# Designing a minibinder for threonylcarbamoyl-AMP synthase

How can a small helical protein cover a nonpolar surface while also satisfying the charged side chains and exposed backbone beside it? That is the problem posed by this site on threonylcarbamoyl-AMP synthase from Gammaproteobacteria.

Target: MPTETTPRFRIRQCAARLQAGGVVAYPTEAVYGLGCDPGDPAAVATLLTLKRRDPGKGLILIASRVSQLSPWLGDAPLPQAVLASWPGPNTWLLPAAPHTPAWITGGRAKVAVRVTAHPVAAALCEAFGGAIVSTSANRDGQPPARSATQVRTRLGAEAAELADILPGPVDRSARPTAIRDAESGAVIRA

Starting binder: DYEDAYELLRKFRSGKISAEEFLRRAEEKRKDGSYSEPVYEMLIFIAQTHLERQYERRRRRRRR

Predicted starting complex, target first:
Amino acid sequence: MPTETTPRFRIRQCAARLQAGGVVAYPTEAVYGLGCDPGDPAAVATLLTLKRRDPGKGLILIASRVSQLSPWLGDAPLPQAVLASWPGPNTWLLPAAPHTPAWITGGRAKVAVRVTAHPVAAALCEAFGGAIVSTSANRDGQPPARSATQVRTRLGAEAAELADILPGPVDRSARPTAIRDAESGAVIRA
Amino acid sequence: DYEDAYELLRKFRSGKISAEEFLRRAEEKRKDGSYSEPVYEMLIFIAQTHLERQYERRRRRRRR
Repeated sequence: MPTETTPRFRIRQCAARLQAGGVVAYPTEAVYGLGCDPGDPAAVATLLTLKRRDPGKGLILIASRVSQLSPWLGDAPLPQAVLASWPGPNTWLLPAAPHTPAWITGGRAKVAVRVTAHPVAAALCEAFGGAIVSTSANRDGQPPARSATQVRTRLGAEAAELADILPGPVDRSARPTAIRDAESGAVIRA
Repeated sequence: DYEDAYELLRKFRSGKISAEEFLRRAEEKRKDGSYSEPVYEMLIFIAQTHLERQYERRRRRRRR
């Protein structure tokens, strides 16, 4: 992945804005994502409203390390196939902890998670100190944003509600990651 | 149904309705099936957080 200098101070600023309950945009493997503290229902509601997203669809959590995902996951050991795929562009649906909120799981018993290899996204998770919500930076049903400029364009006037837009590269030739169920291997979302 | 929930939330956040009225409407919509569990749970936690913050502010104002 490109390691274009996203200054460390910008990453720390963005993390502080996440900690304060802000919704931010940030680069991921293929597209820009919207993120917020998954434990902050007001922040999640702001994010979902920006996207016009049905909470029943659930949200992906990304992290820089497996330990950042652990609070959201059940106690069972993670399958080796899952661990072998991370860090990487692999999103898995795994059993959720009993207290993982329905606005994250979509009301189901599993949660979609990824340990990202994207250097900017991973650094953001480290600075934040935990897993972050990840969803594409667009209203549902519209094309994903692949630059900070496109984030502003795709959200229009509502882009003013973002607490930060963290710049960084994406792989424009890549597609958003599929979601696979870790127990069955089934592709849930291509 | 979730579109309606976002509108209700906007009214609450702008101060047009009280936390008590917000909760009452959310529960009515849950009971009649208009709001799914993820929608209802989200709205309730937002209202609870608001009420907790409001209580803490009142306690601070009564101290010297």

The target's helices present P41, A42, A45, L48, A102 and W103, next to a loop carrying R52, R53 and D54. The binder faces them with helices 1 and 3.

All structures and outcomes here are computed, with each verdict resting on a predicted interface's score rather than an experiment. Each candidate is made from the running best, initially the starting binder, and compared with it.

## Y6E/E41L

What happens when binder Y6 becomes glutamate and E41 becomes leucine?

Prediction: The pair is strongly deleterious. In helix 1, Y6 lies against target L48, T49 and P55 and hydrogen-bonds to the R53 backbone. In helix 3, E41 meets target W103 and bonds to the A102 backbone. The candidate cannot be placed reliably, and either change could be responsible.

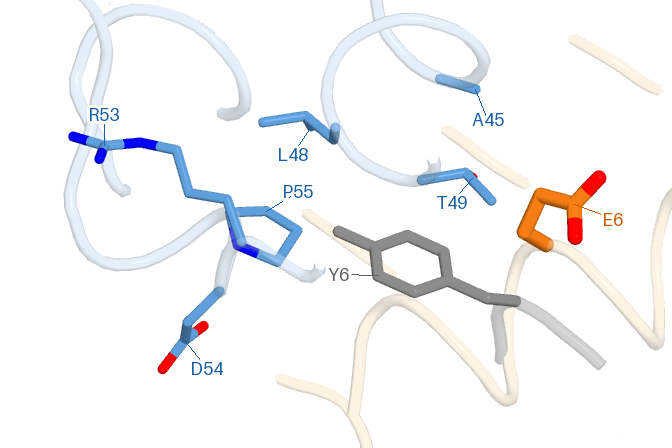
Y6E is overlaid on the earlier pose, with the old side chain gray, the new one orange, and target residues including L48, T49 and R53 blue. In every panel, a dashed line is a polar contact in that particular model; the description keeps to bonds found in a majority of the models.

## Y2K/E41V

How does the binder fare with lysine at position 2 and valine at 41?

Prediction: It is far inferior by the score. Y2, in helix 1, rests against target R53, D54 and P55, and the candidate has no dependable docked structure. Lysine may be repelled by the loop's arginines, but valine also cannot make E41's hydrogen bond.

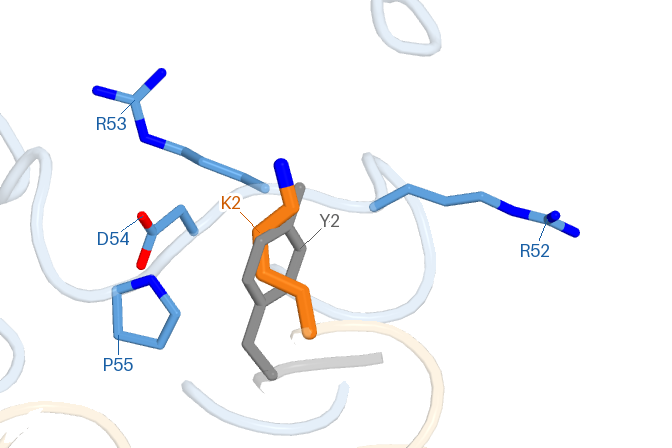
Y2K is shown beside target R52, R53, D54 and P55.

## E52A

What does trimming binder E52 to alanine do?

Prediction: The change is neutral. Neither side chain at this helix 3 position keeps contact with the target, which probably explains the indifference. It is not kept.

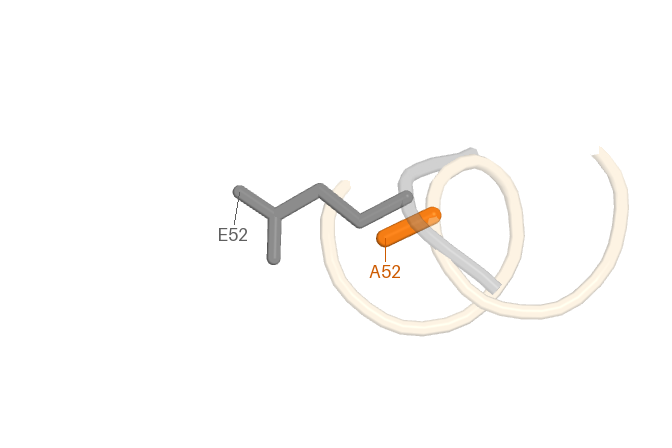
E52A is shown with no target residue close enough to draw.

## F45L

What if leucine replaces binder F45 in helix 3?

Prediction: Modelled affinity is lower. Leucine touches target P41 and W103 as phenylalanine does, while binder I46 loses contact with target A42. The branched side chain may disturb local packing.

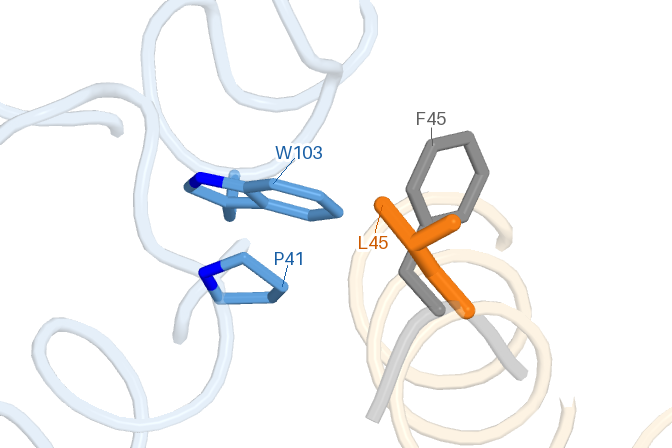
F45L appears with target P41 and W103.

## K31A/D32H

How do alanine at 31 and histidine at 32 affect the binder?

Prediction: The score is about level, and neither change is kept. Both helix 2 positions lack lasting target contacts before and after. Binder E41 loses its hydrogen bond to target A102, suggesting that this bond is dispensable.

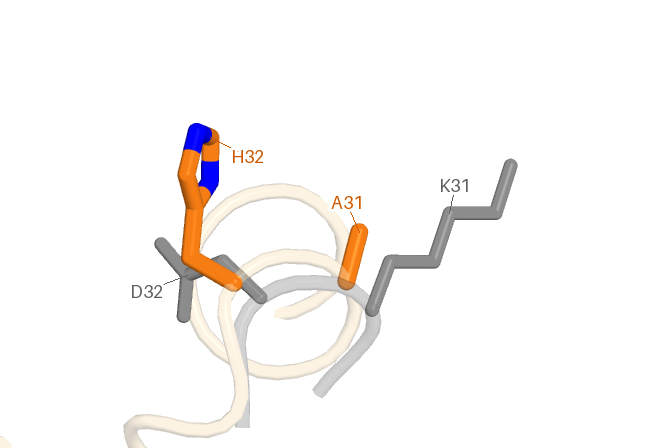
K31A/D32H is shown with no target residue within drawing range.

## K16E/V39M

What follows from glutamate at binder loop position 16 and methionine at 39 in helix 3?

Prediction: This candidate is superior by the score and becomes the running best, carrying both changes forward. V39 touches target P55, whereas M39 also reaches D54. The binder shifts: its S36 bonds to target D54, and its Y6 gains target R52 and a bond to the L48 backbone. Binder Y2 and Y6 leave target P55, and binder R13 loses its bond to target A42. Position 16 makes no lasting contact, so methionine is the likelier cause, though it is not tested alone.

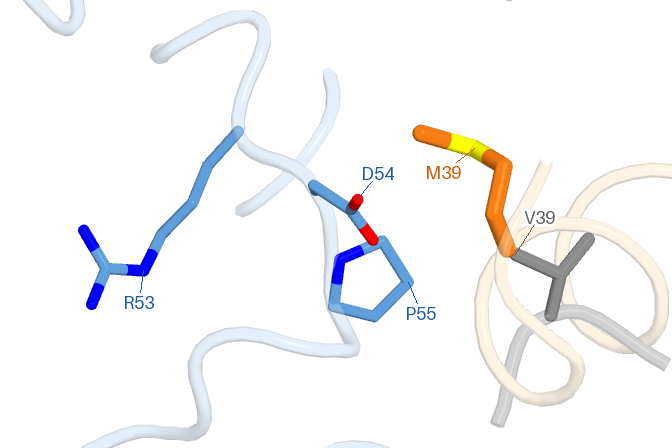
V39M is shown near target R53, D54 and P55.

## R13Y/S36V

What if binder R13, in helix 1, becomes tyrosine and loop residue S36 becomes valine?

Prediction: Computed affinity is much lower. Position 13 trades a glancing contact with target T49 for one with A42, and valine cannot make serine's bond to target D54. As the binder shifts, Y6 loses packing against target R52 and R53 and its bond to L48. The missing serine hydroxyl may matter, but the changes cannot be separated.

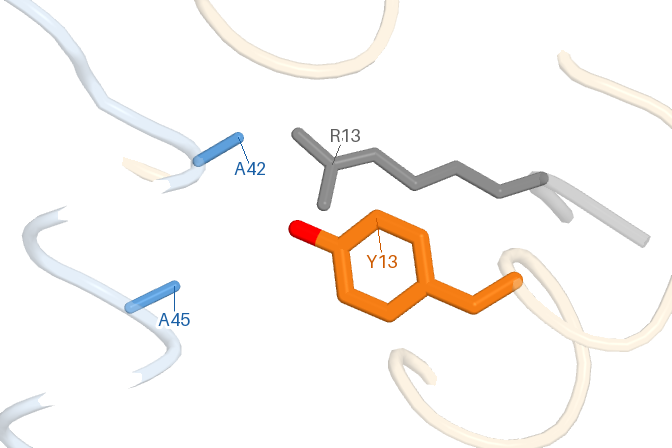
R13Y appears near target A42 and A45, with the old binder overlaid on the new pose.

## D4T/Y6M

How do threonine at 4 and methionine at 6 suit binder helix 1?

Prediction: Together they are deleterious. D4 only grazes target R52, and T4 has no stable partner. In a shifted pose, M6 touches target A45 and T49 but lacks tyrosine's bonds to the L48 and R53 backbone, a plausible source of the decline.

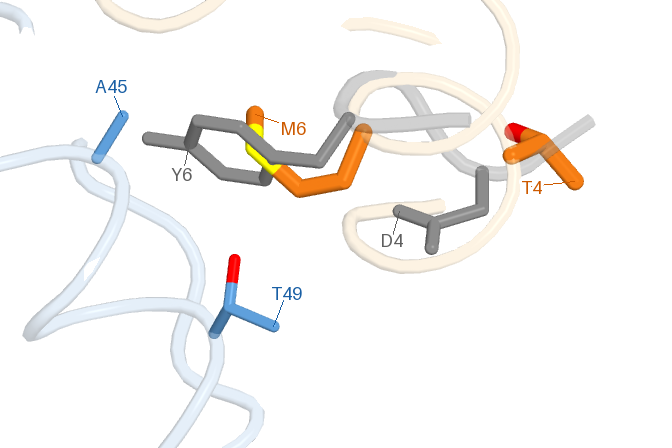
D4T/Y6M appears with target A45 and T49, the old binder overlaid on the new pose.

## M39N

What does asparagine do in place of binder M39?

Prediction: Expected affinity falls sharply. N39 keeps contact with target P55 but loses D54. Binder Y6, S36 and P38 lose hydrogen bonds to target L48, D54 and W103 respectively, although binder R13 gains bonds to target A42 and T46. A short polar amide probably suits the proline surface less than a nonpolar chain does.

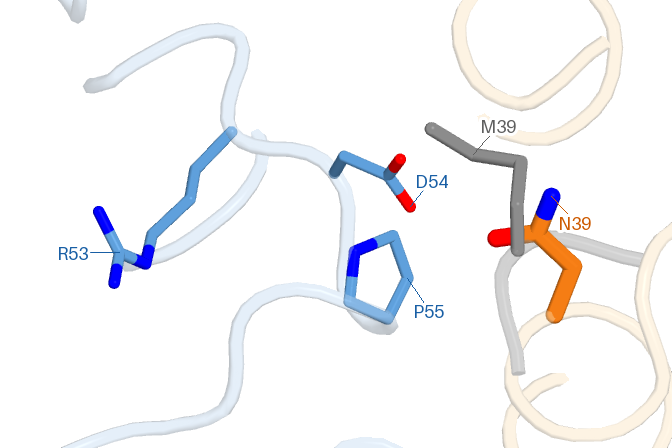
M39N is shown beside target R53, D54 and P55.

## M42F

How does the site respond to phenylalanine at binder position 42 in helix 3?

Prediction: The candidate is inferior by the score. M42 nestles among target A45, L48, P55 and W103, and the ring exchanges P55 for V44. Binder E3 gains a salt bridge to target R52, but binder Y6 and P38 lose their bonds to target L48 and W103. Flexible methionine may fit here more easily than a rigid ring.

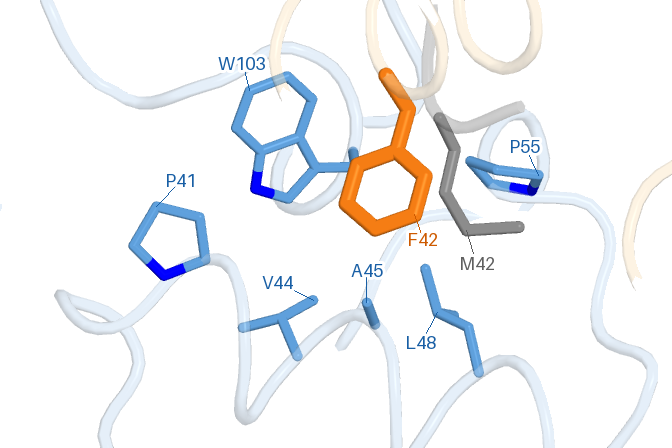
M42F is shown among target V44, A45, L48, P55 and W103.

## Y6F

What happens when binder Y6 loses only its hydroxyl?

Prediction: The change is deleterious. The ring still lies against target L48 and T49, but the backbone hydrogen bonds and the contacts with R52 and R53 disappear. The hydroxyl appears to tie helix 1 to the target's loop.

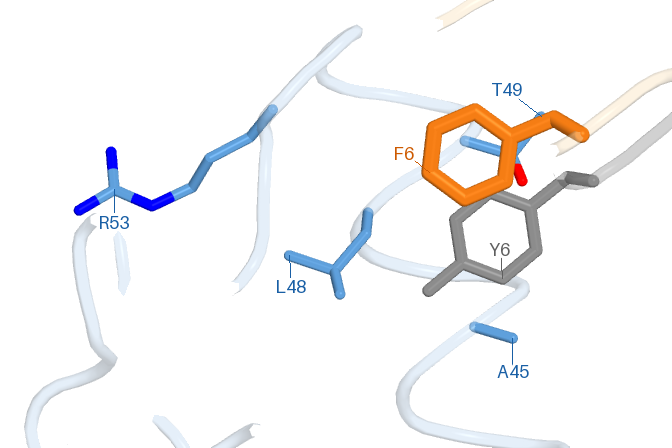
Y6F appears near target L48, T49 and R53, with the old binder overlaid on the new pose.

## I46W/R53L

What if binder helix 3 carries tryptophan at 46 and leucine at 53?

Prediction: The result is far inferior by the score. I46 touches target A45, while binder R53 has no regular partner. No trustworthy complex emerges for the candidate. Crowding by tryptophan is plausible, although leucine may contribute.

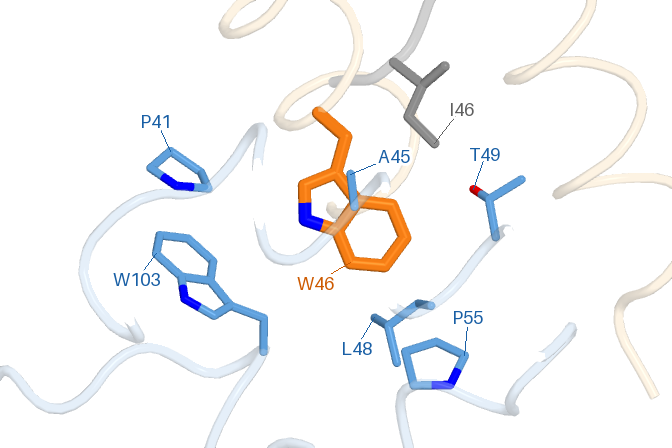
I46W is shown with target residues including P41, A45 and W103.

## M39E

How does glutamate compare with methionine at binder position 39?

Prediction: Modelled affinity is far lower. M39 lies against target D54 and P55, whereas the candidate's placement is too uncertain to assign contacts. Repulsion between glutamate and D54 is a reasonable explanation.

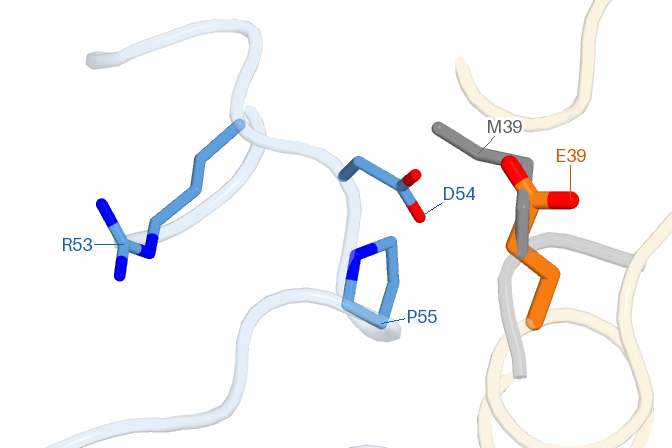
M39E appears alongside target R53, D54 and P55.

## S36N

What comes of exchanging binder S36 for asparagine?

Prediction: The exchange is strongly deleterious. Serine bonds to target D54, while asparagine merely brushes D54, P55 and G56. Binder P38 also loses target P55, G56 and its backbone bond to W103, despite gains at binder Y2 and R13. The loop seems to favor a small hydrogen-bond donor.

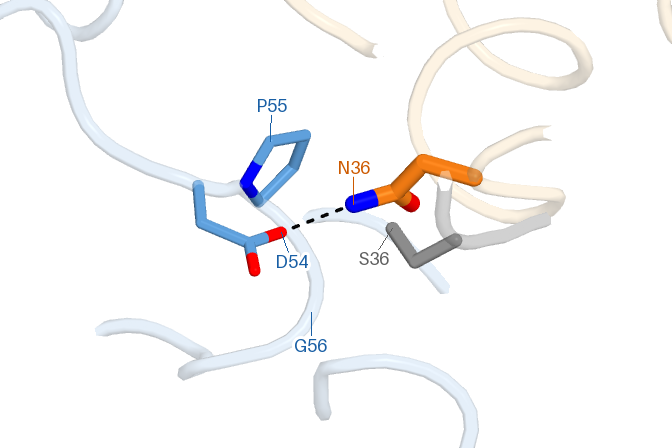
S36N is shown next to target D54, P55 and G56.

## F45A

What happens when binder F45 is cut back to alanine?

Prediction: The change is strongly beneficial and gives a new running best. Alanine retains target P41 and W103 while giving up target A42 and A45. Binder Y2 now bonds to the target R52 backbone, and binder R13 to target T46 and the A42 backbone. Binder Y6 loses its bond to target L48 and its packing against R52 and R53. Removing the ring may let the helices settle in a way that leucine, tried on the starting binder, does not. The R13 bonds alone cannot explain the gain, since they also appear with M39N and S36N.

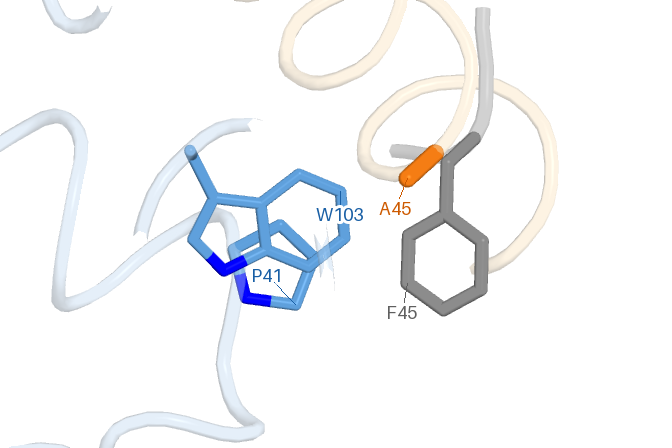
F45A appears with target P41 and W103, the old binder overlaid on the new pose.

## Which design ranks highest?

The overall best carries K16E/V39M/F45A. It is far superior to the start by the score, and its interface is predicted with confidence.

Final binder: DYEDAYELLRKFRSGEISAEEFLRRAEEKRKDGSYSEPMYEMLIAIAQTHLERQYERRRRRRRR

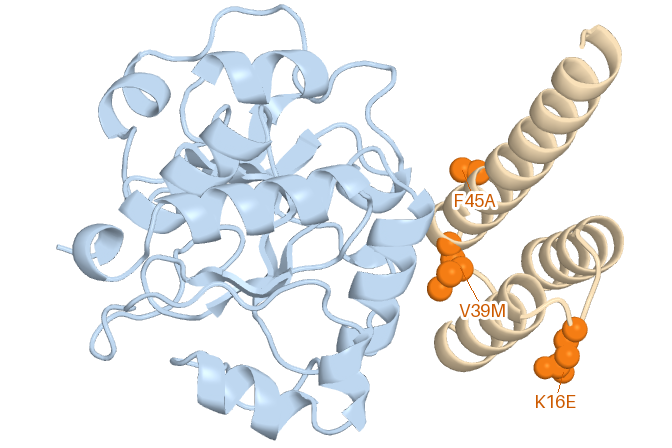
The final complex shows the target in pale blue and the binder in pale orange, with the K16E/V39M/F45A side chains as orange spheres.

## What does this target want from a binder?

The predictions favor a nonpolar face of modest bulk on binder helix 3. Flexible M42 covers target V44, A45, L48 and W103, and a small alanine at binder position 45 meets target P41 and W103. Binder I46 covers target P41 and A42, while binder P38 and M39 lie against target P55.

Around this face, they favor hydrogen-bond donors: binder Y2 and Y6 for the target backbone at R52 and R53, binder R13 for target A42 and T46, and a small serine at 36 for target D54.

They disfavor losing the tyrosine hydroxyl at binder position 6, enlarging 36, putting a polar or acidic group at 39, or placing rings at 42, 45 and possibly 46. Leucine at 45 is also disfavored.